The target is a LysR substrate-binding domain-containing protein from Streptomyces: MQFEPLRTEDLFLIAAPGADIPGGDGEVALKELVDVGLLLPSRIHTIRQVVEAAFQQASLQPRVIGELESVLTLVSAVGADLGATVLPWSAARAILDVRNLEVRRIVEPAIQVKLSLCTSDHQPLSEPAHAVHDLFHELITDFG

The starting design is a 63-residue minibinder: SEYEMELKSNNGFVVVITYEENDDGTITVRFEEVSFKINPDGSVDRSSEDFKLFLAEVIYALF

Folding the sequences together gives this model.
């Protein structure tokens, strides 16, 4: 069992270009999100749990208008201005390179999510398998 | 032939990534509905849309 480094990331609000969302200068206060319609995954997903906990700790309630489980589906719906979503920075950064979206870091308070993982390869390593394994270790440890 | 790699998140979910060697020497790497290719020399076009979407999906699933 191999442990990857633990890292912490801020969560970002993701919205369509020109969407009517609060905040400015790349930031939005948590309390300003109470009237923003959010598209989020179900409660089994860590991102959903962390977002709900942050609102609850602030004595606020998120306005969840739909449940979508994948980044592709979430970003497609957000790009169509059907609502906003929340992504950790590394996922948001990857998406911003390929989609024209607005992004604002959630602040006051910032919402943080932690990543740690173990990798396991149950198959014999060939030259191509070594390449895949090395690439993934690099991506998970260095992307951010 | 087709192979797997498992990543385990801190909340206990297992993310399964599959990869397959193609006849042209490339490797297709898949997670659910996203995929990208590794070139025969082991390099990856990290600027490609496929790669960035794949990365976003796996990262999101691991949190």
């Amino acid at each position: 069992m191999q442990f990857e480094p633990l890292r912490t990331e801020d969560l970002f609000l993701i919205a369509a270009p020109g969407a009517d969302i609060p905040g400015g200068d790349g930031e939005v206060a948590l309390k300003e999100l109470v009237d923003v319609g959010l598209l989020l995954p179900s409660r089994i997903h860590t991102i959903r749990q962390v977002v709900e906990a942050a609102f609850q700790q602030a004595s606020l309630q998120p306005r969840v208008i739909g449940e979508l489980e994948s980044v592709l589906t979430l970003v497609s719906a957000v790009g169509a201005d059907l609502g906003a979503t929340v992504l950790p920075w590394s996922a948001a950064r990857a998406i911003l390179d390929v989609r024209n979206l607005e992004v604002r870091r959630i602040v006051e308070p910032a919402i943080q999510v932690k990543l740690s993982l173990c990798t396991s390869d149950h198959q014999p390593l060939s030259e191509p398998a070594h390449a895949v394994h090395d690439l993934f270790h690099e991506l998970i440890t260095d992307f951010g | 032939s087709e192979y797997e790699m498992e990543l385990k998140s801190n909340n206990g979910f297992v993310v399964v990534i599959t990869y397959e060697e193609n006849d042209d020497g490339t490797i297709t790497v898949r997670f659910e509905e996203v995929s990208f290719k590794i070139n025969p020399d082991g390099s990856v076009d990290r600027s490609s849309e496929d790669f960035k979407l794949f990365l976003a999906e796996v990262i999101y699933a691991l949190f």

The binder's first strand pairs with the target strand spanning Ser116 to Ser120. Its sheet covers the target helix bearing Val132, Leu135 and Phe136, and its helix runs past target Val71 and Leu72 toward Thr46. All structures, gains, losses and ties below are computed estimates rather than measurements. Each variant is made from the parent sequence, the best design so far.

Q: Does histidine in place of Asn11 hurt binding?

A: No, it is predicted to help, and it is kept. This loop residue retains its hydrogen bond to target Thr46, now also packs against it, and bonds to the backbone of target Lys114. The ring plausibly adds surface without giving up polar bonding.

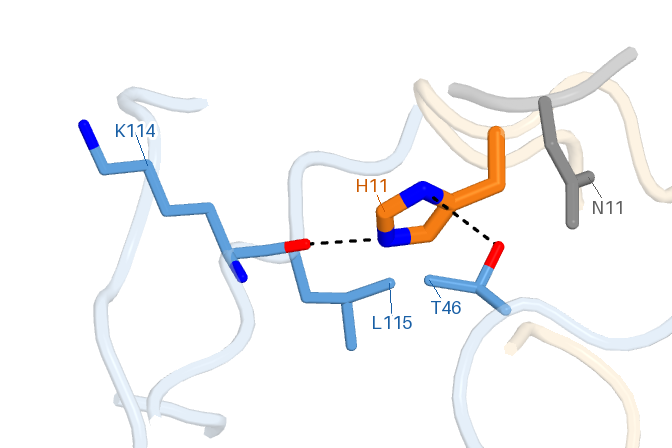
Histidine (orange) in place of Asn11 (gray), with target Thr46, Lys114 and Leu115 (blue). Throughout, dashed lines are the polar contacts of just the one model drawn; the discussion ignores those that don't recur across predictions.

Q: Are phenylalanine in place of Ile38, glutamine in place of Arg46, threonine in place of Phe51 and valine in place of Leu62 tolerated together?

A: No, predicted affinity falls sharply, and the parent stays. The variant cannot be placed reliably on the target. The old residues made a salt bridge to target Glu138 and hydrophobic contacts with target Val132, Leu135, Leu139 and Leu117, but no single replacement can be blamed.

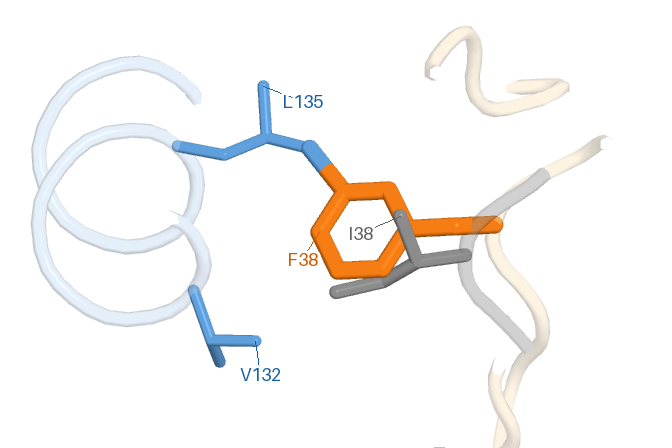
Phenylalanine in place of Ile38, with target Val132 and Leu135.

Q: Does asparagine in place of Lys8 give better affinity than the parent sequence has?

A: Yes, modelled affinity improves, and Asn8 is carried forward. Either residue pairs with target Cys118 through the first strand's backbone, so the local contact does not explain the gain. Farther away, binder Tyr60 picks up contacts with target His45 and Pro88.

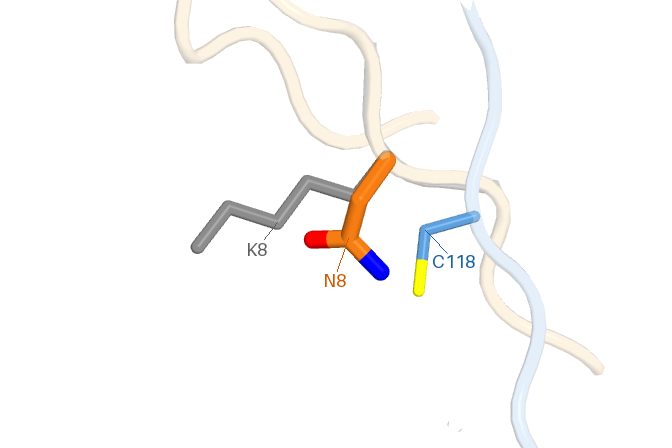
Asparagine in place of Lys8, with target Cys118.

Q: What would you anticipate from phenylalanine in place of Tyr19?

A: A decline in predicted binding, so the parent stands. Without its hydroxyl, this second-strand ring still rests on target Ala129 and Val132. The cost may be indirect, since binder Asn10 loses its hydrogen bonds to target Ser116.

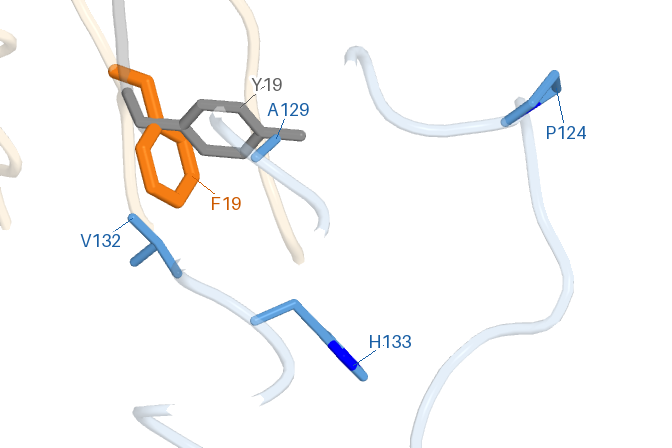
Phenylalanine in place of Tyr19, with target Ala129 and Val132.

Q: Does valine in place of Met5 hurt binding?

A: Yes, computed binding weakens, and methionine stays. It reaches from the first strand to target His133 and Phe136, whereas valine only grazes target Val132 and His133. The branched side chain is probably too short for this surface.

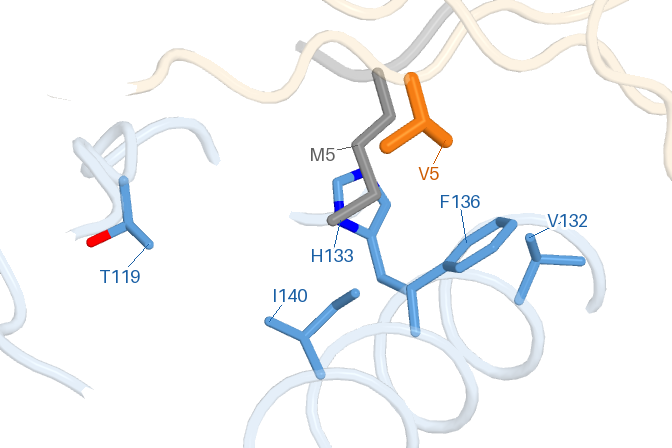
Valine in place of Met5, with target Val132, His133 and Phe136.

Q: Can the binder take phenylalanine in place of both Met5 and His11, glutamine in place of Arg46 and aspartate in place of Phe54 without losing affinity?

A: No, a large loss is predicted, and the variant is dropped. No dependable binding arrangement emerges. Putting a charge where the binder's helix met target Phe136 could be costly, as could losing the salt bridge to target Glu138, but the effects cannot be separated.

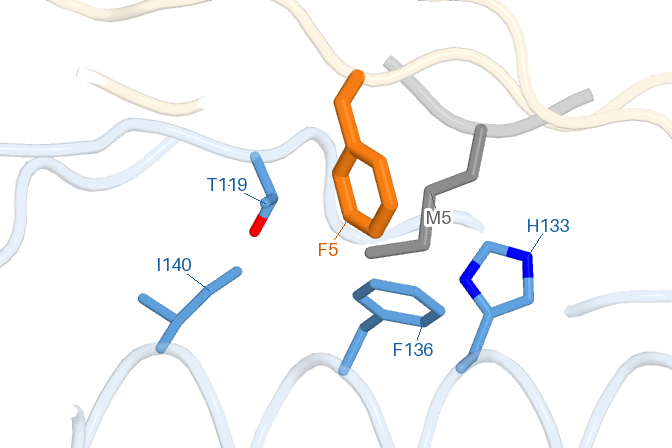
Phenylalanine in place of Met5, overlaid on the earlier design's pose, with target His133 and Phe136.

Q: Does lysine in place of Gly42 improve on the parent sequence's affinity?

A: No, predicted affinity is poorer, and the parent is retained. Lysine gives this loop position new contacts with target Glu127 and Ala131, but binder Asn10 and His11 lose hydrogen bonds to the target backbone. New contact in one place may be outweighed elsewhere.

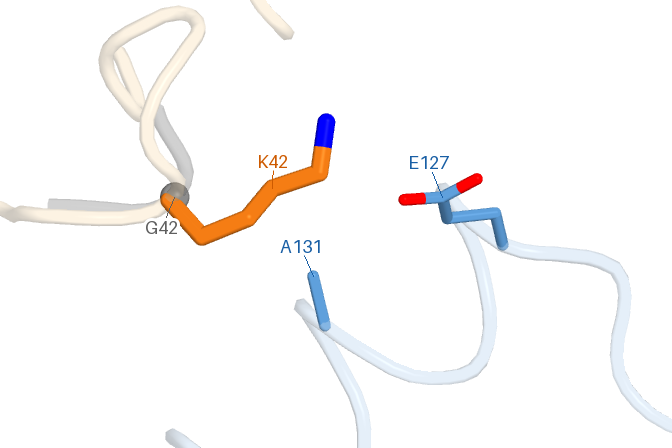
Lysine in place of Gly42, with target Glu127 and Ala131.

Q: If you tried tyrosine in place of Glu33, what would you expect?

A: A steep decline in modelled binding, so glutamate remains. Neither side chain in this loop touches the target steadily, leaving the result without a direct explanation. Binder Asn10 and His11 again lose some hold on the target strand.

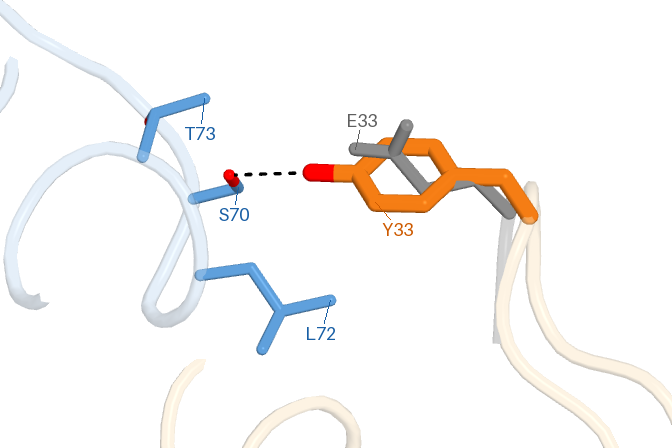
Tyrosine in place of Glu33, with target Ser70, Leu72 and Thr73.

Q: Does asparagine in place of Arg46 hurt binding?

A: Yes, predicted binding suffers greatly, and arginine stays. From its loop, Arg46 forms a salt bridge with target Glu138, while the shorter, neutral asparagine finds no lasting partner. As the only replacement here, it suggests that reach and positive charge matter at this position.

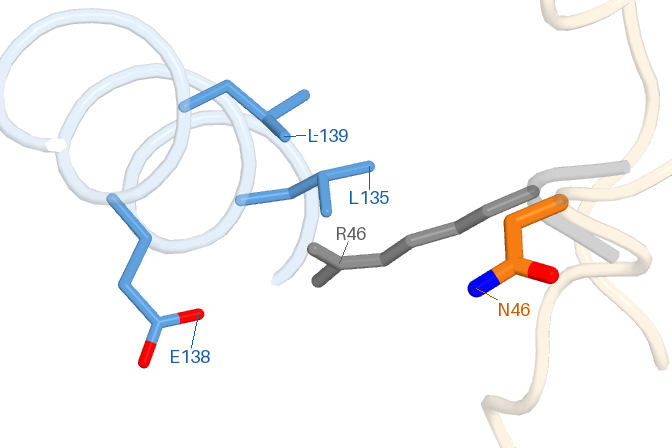
Asparagine in place of Arg46, with target Leu135, Glu138 and Leu139.

Q: Is arginine in place of Phe13 tolerated without loss of affinity?

A: Yes, and computed affinity even improves, so Arg13 joins the parent sequence. Both versions of this second-strand residue merely brush the target loop around Ile44 and His45. Binder Phe63 gains packing against target Thr46, but the contacts offer little further explanation.

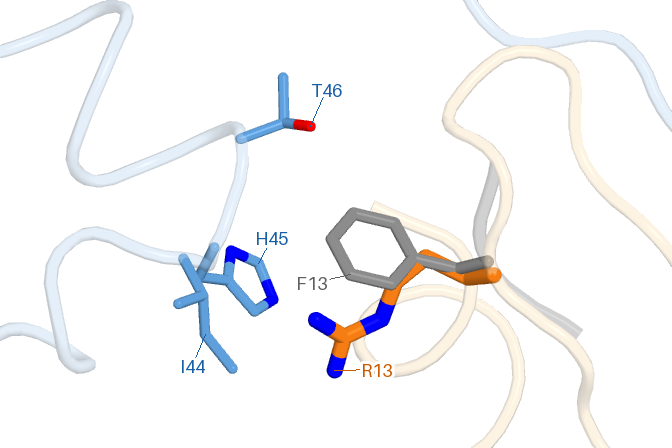
Arginine in place of Phe13, with target Ile44, His45 and Thr46.

Q: Do alanine in place of Arg46, glutamate in place of Phe51, isoleucine in place of Leu53 and valine in place of Leu62 together give better affinity?

A: No, predicted affinity is poorer, and none is kept. The bridge to target Glu138 disappears. In the binder's helix, Glu51 brings a charge against hydrophobic target Leu135, Val62 no longer reaches target Leu117, and Ile53 still meets target Leu72. Several of these could contribute.

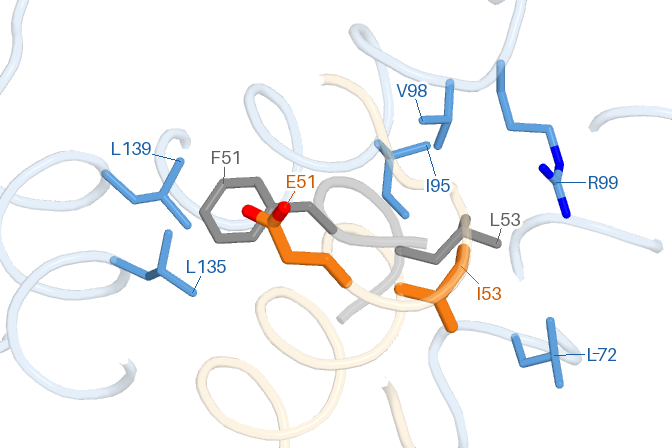
Isoleucine in place of Leu53 and glutamate in place of Phe51, with target Leu72, Leu135 and Leu139.

Q: With Arg13 now present, what would you anticipate from valine in place of Met5?

A: A large decline in computed binding, leaving the parent unchanged. Methionine here lies against target Thr119, Val132 and His133, while valine scarcely reaches the latter two. This again suggests that the position needs length.

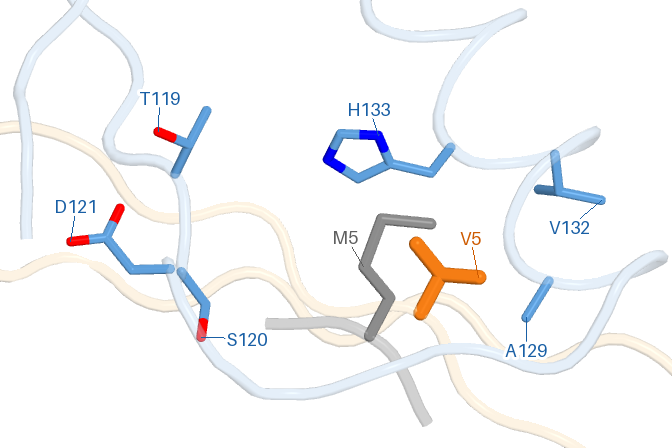
Valine in place of Met5, with target Thr119, Val132 and His133.

Q: Does arginine in place of Lys52 hurt binding?

A: No, predicted binding is essentially unchanged, and the parent stands. This helix position keeps its salt bridge to target Asp97 and its contact with target Val98, and now also touches target Ala94. The two long, positive side chains seem interchangeable here.

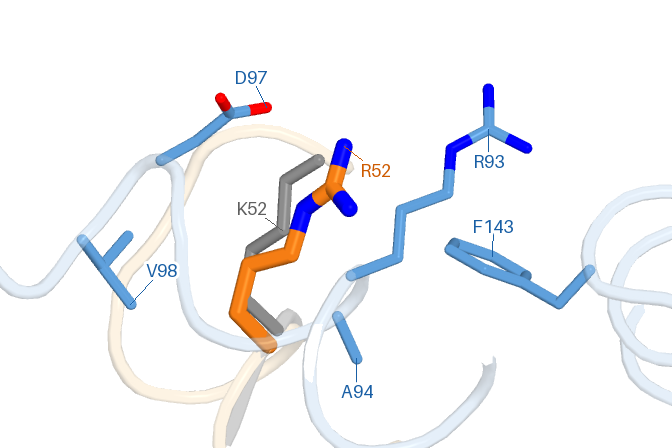
Arginine in place of Lys52, with target Ala94, Asp97 and Val98.

Q: Is serine in place of Asp50 tolerated without loss of affinity?

A: Yes, modelled affinity is about the same, though serine is not adopted. Neither residue at this helix position engages the target consistently, which probably explains why removing the charge matters little.

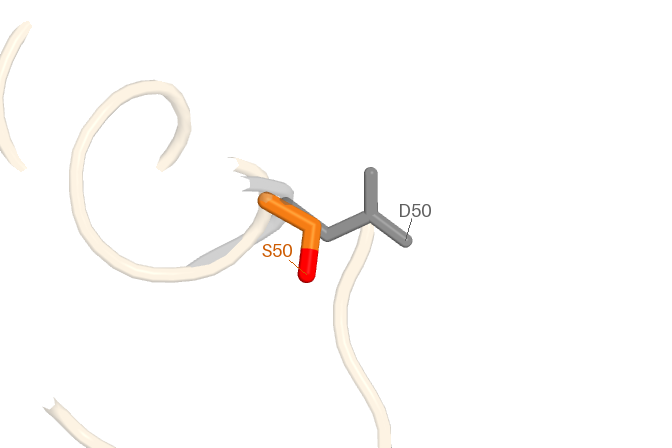
Serine in place of Asp50, with no target residue near enough to draw.

Q: Do glutamine in place of Asn8, aspartate in place of Asn10, asparagine in place of Tyr19 and phenylalanine in place of Glu57 together beat the parent sequence?

A: No, predicted affinity is far poorer, and all are discarded. Binder positions 8 and 10 keep their backbone pairing, but Asn19 loses target Ala129. In the helix, Phe57 cannot make glutamate's hydrogen bonds to the backbone of target Val71 and Leu72, a plausible cost that is not tested alone.

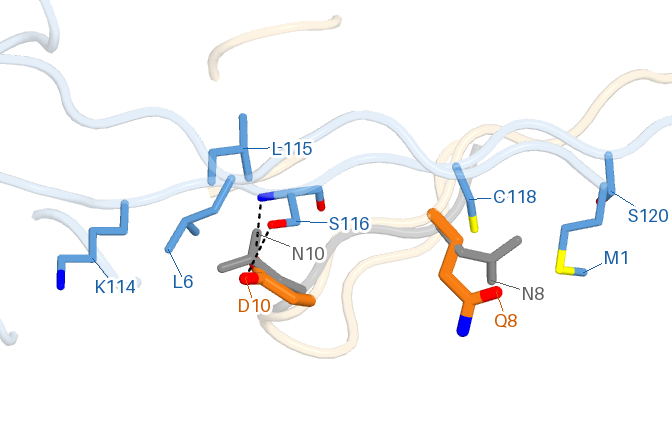
Aspartate in place of Asn10 and glutamine in place of Asn8, with target Leu115, Ser116 and Cys118.

Q: What would you expect from phenylalanine in place of Tyr19 in the current parent sequence?

A: A steep decline in computed binding, so the parent stays. The ring adds contact with target Pro128, yet binder Leu7 loses target Thr119, and binder Asn10 loses target Leu6 and Leu115. The ring's own contacts do not account for the drop.

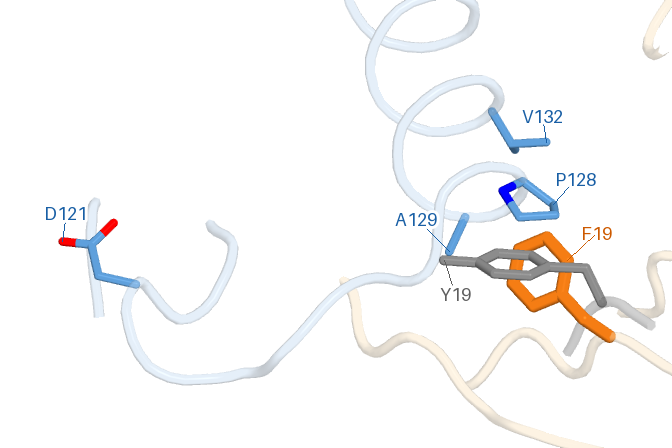
Phenylalanine in place of Tyr19, with target Pro128, Ala129 and Val132.

Q: Does combining phenylalanine in place of Tyr19, lysine in place of Gly42, arginine in place of Lys52 and aspartate in place of Glu57 hurt binding?

A: No, it is predicted to help, and all four are kept. The shorter Asp57 preserves the hydrogen bonds to target Val71 and Leu72, while Arg52 trades the salt bridge to target Asp97 for a bond to the backbone of target Ala94. Phe19 adds target Pro128, and Lys42 has no stable contact. Three of these were neutral or harmful alone, suggesting that context matters, but Asp57 is never isolated and cannot take the credit.

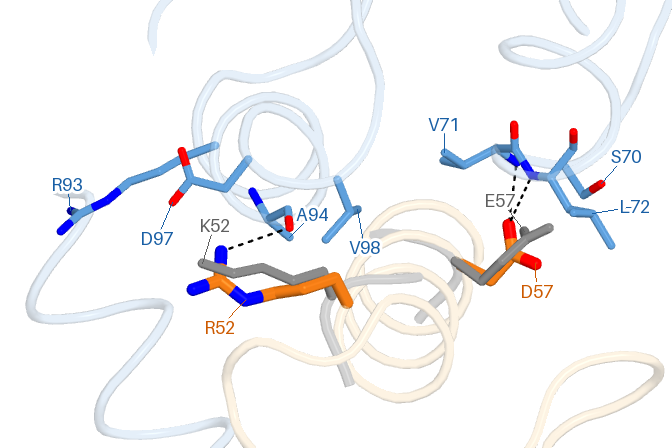
Arginine in place of Lys52 and aspartate in place of Glu57, with target Val71, Leu72, Ala94 and Asp97.

Q: Is leucine in place of Phe54 tolerated without loss of affinity?

A: No, predicted affinity drops, and phenylalanine stays. Both residues reach from the helix to target Phe136, but the larger aromatic side chain may fit that ring better. Binder Glu6 also loses its backbone bond to target Ser120.

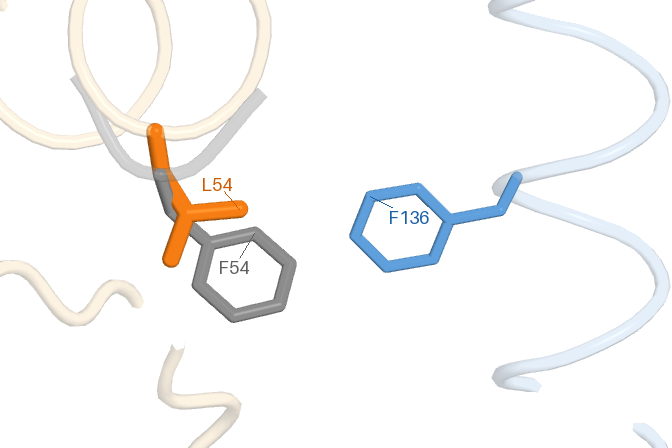
Leucine in place of Phe54, with target Phe136.

The best design overall carries Asn8, His11, Arg13, Phe19, Lys42, Arg52 and Asp57. Its interface is modelled with confidence, and it is predicted to bind far better than the starting design: SEYEMELNSNHGRVVVITFEENDDGTITVRFEEVSFKINPDKSVDRSSEDFRLFLADVIYALF

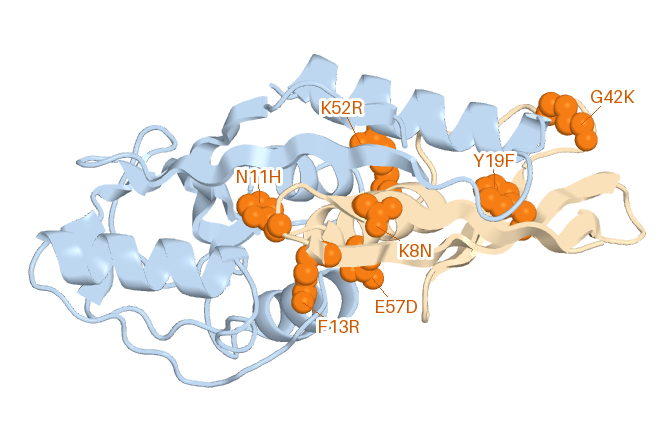
The final complex, with the target pale blue, the binder pale orange and side chains changed from the start as orange spheres.

The predictions favor a binder whose first strand and following loop pair with target Ser116, Cys118 and Ser120, with histidine at binder position 11 bonding to target Thr46 and Lys114. Against the target helix, they favor a long hydrophobic side chain at binder position 5, an aromatic ring at 54 facing target Phe136, and arginine at 46 reaching target Glu138. Every leading design also has an acidic residue at 57 for the backbone of target Val71 and Leu72, and aromatic Tyr60 and Phe63 packed near target Ile47, although those two rings are never varied. Asparagine at binder position 8 and arginine at 13 are favored for less evident reasons.

The predictions argue against shortening the binder's Met5, Arg46 or Phe54, and against tyrosine in place of Glu33. Binder Phe19 and Lys42 are supported only together with Arg52 and Asp57. Many weaker variants loosen binder Asn10 or His11 from a distance, so new contacts that come at that loop's expense are best avoided.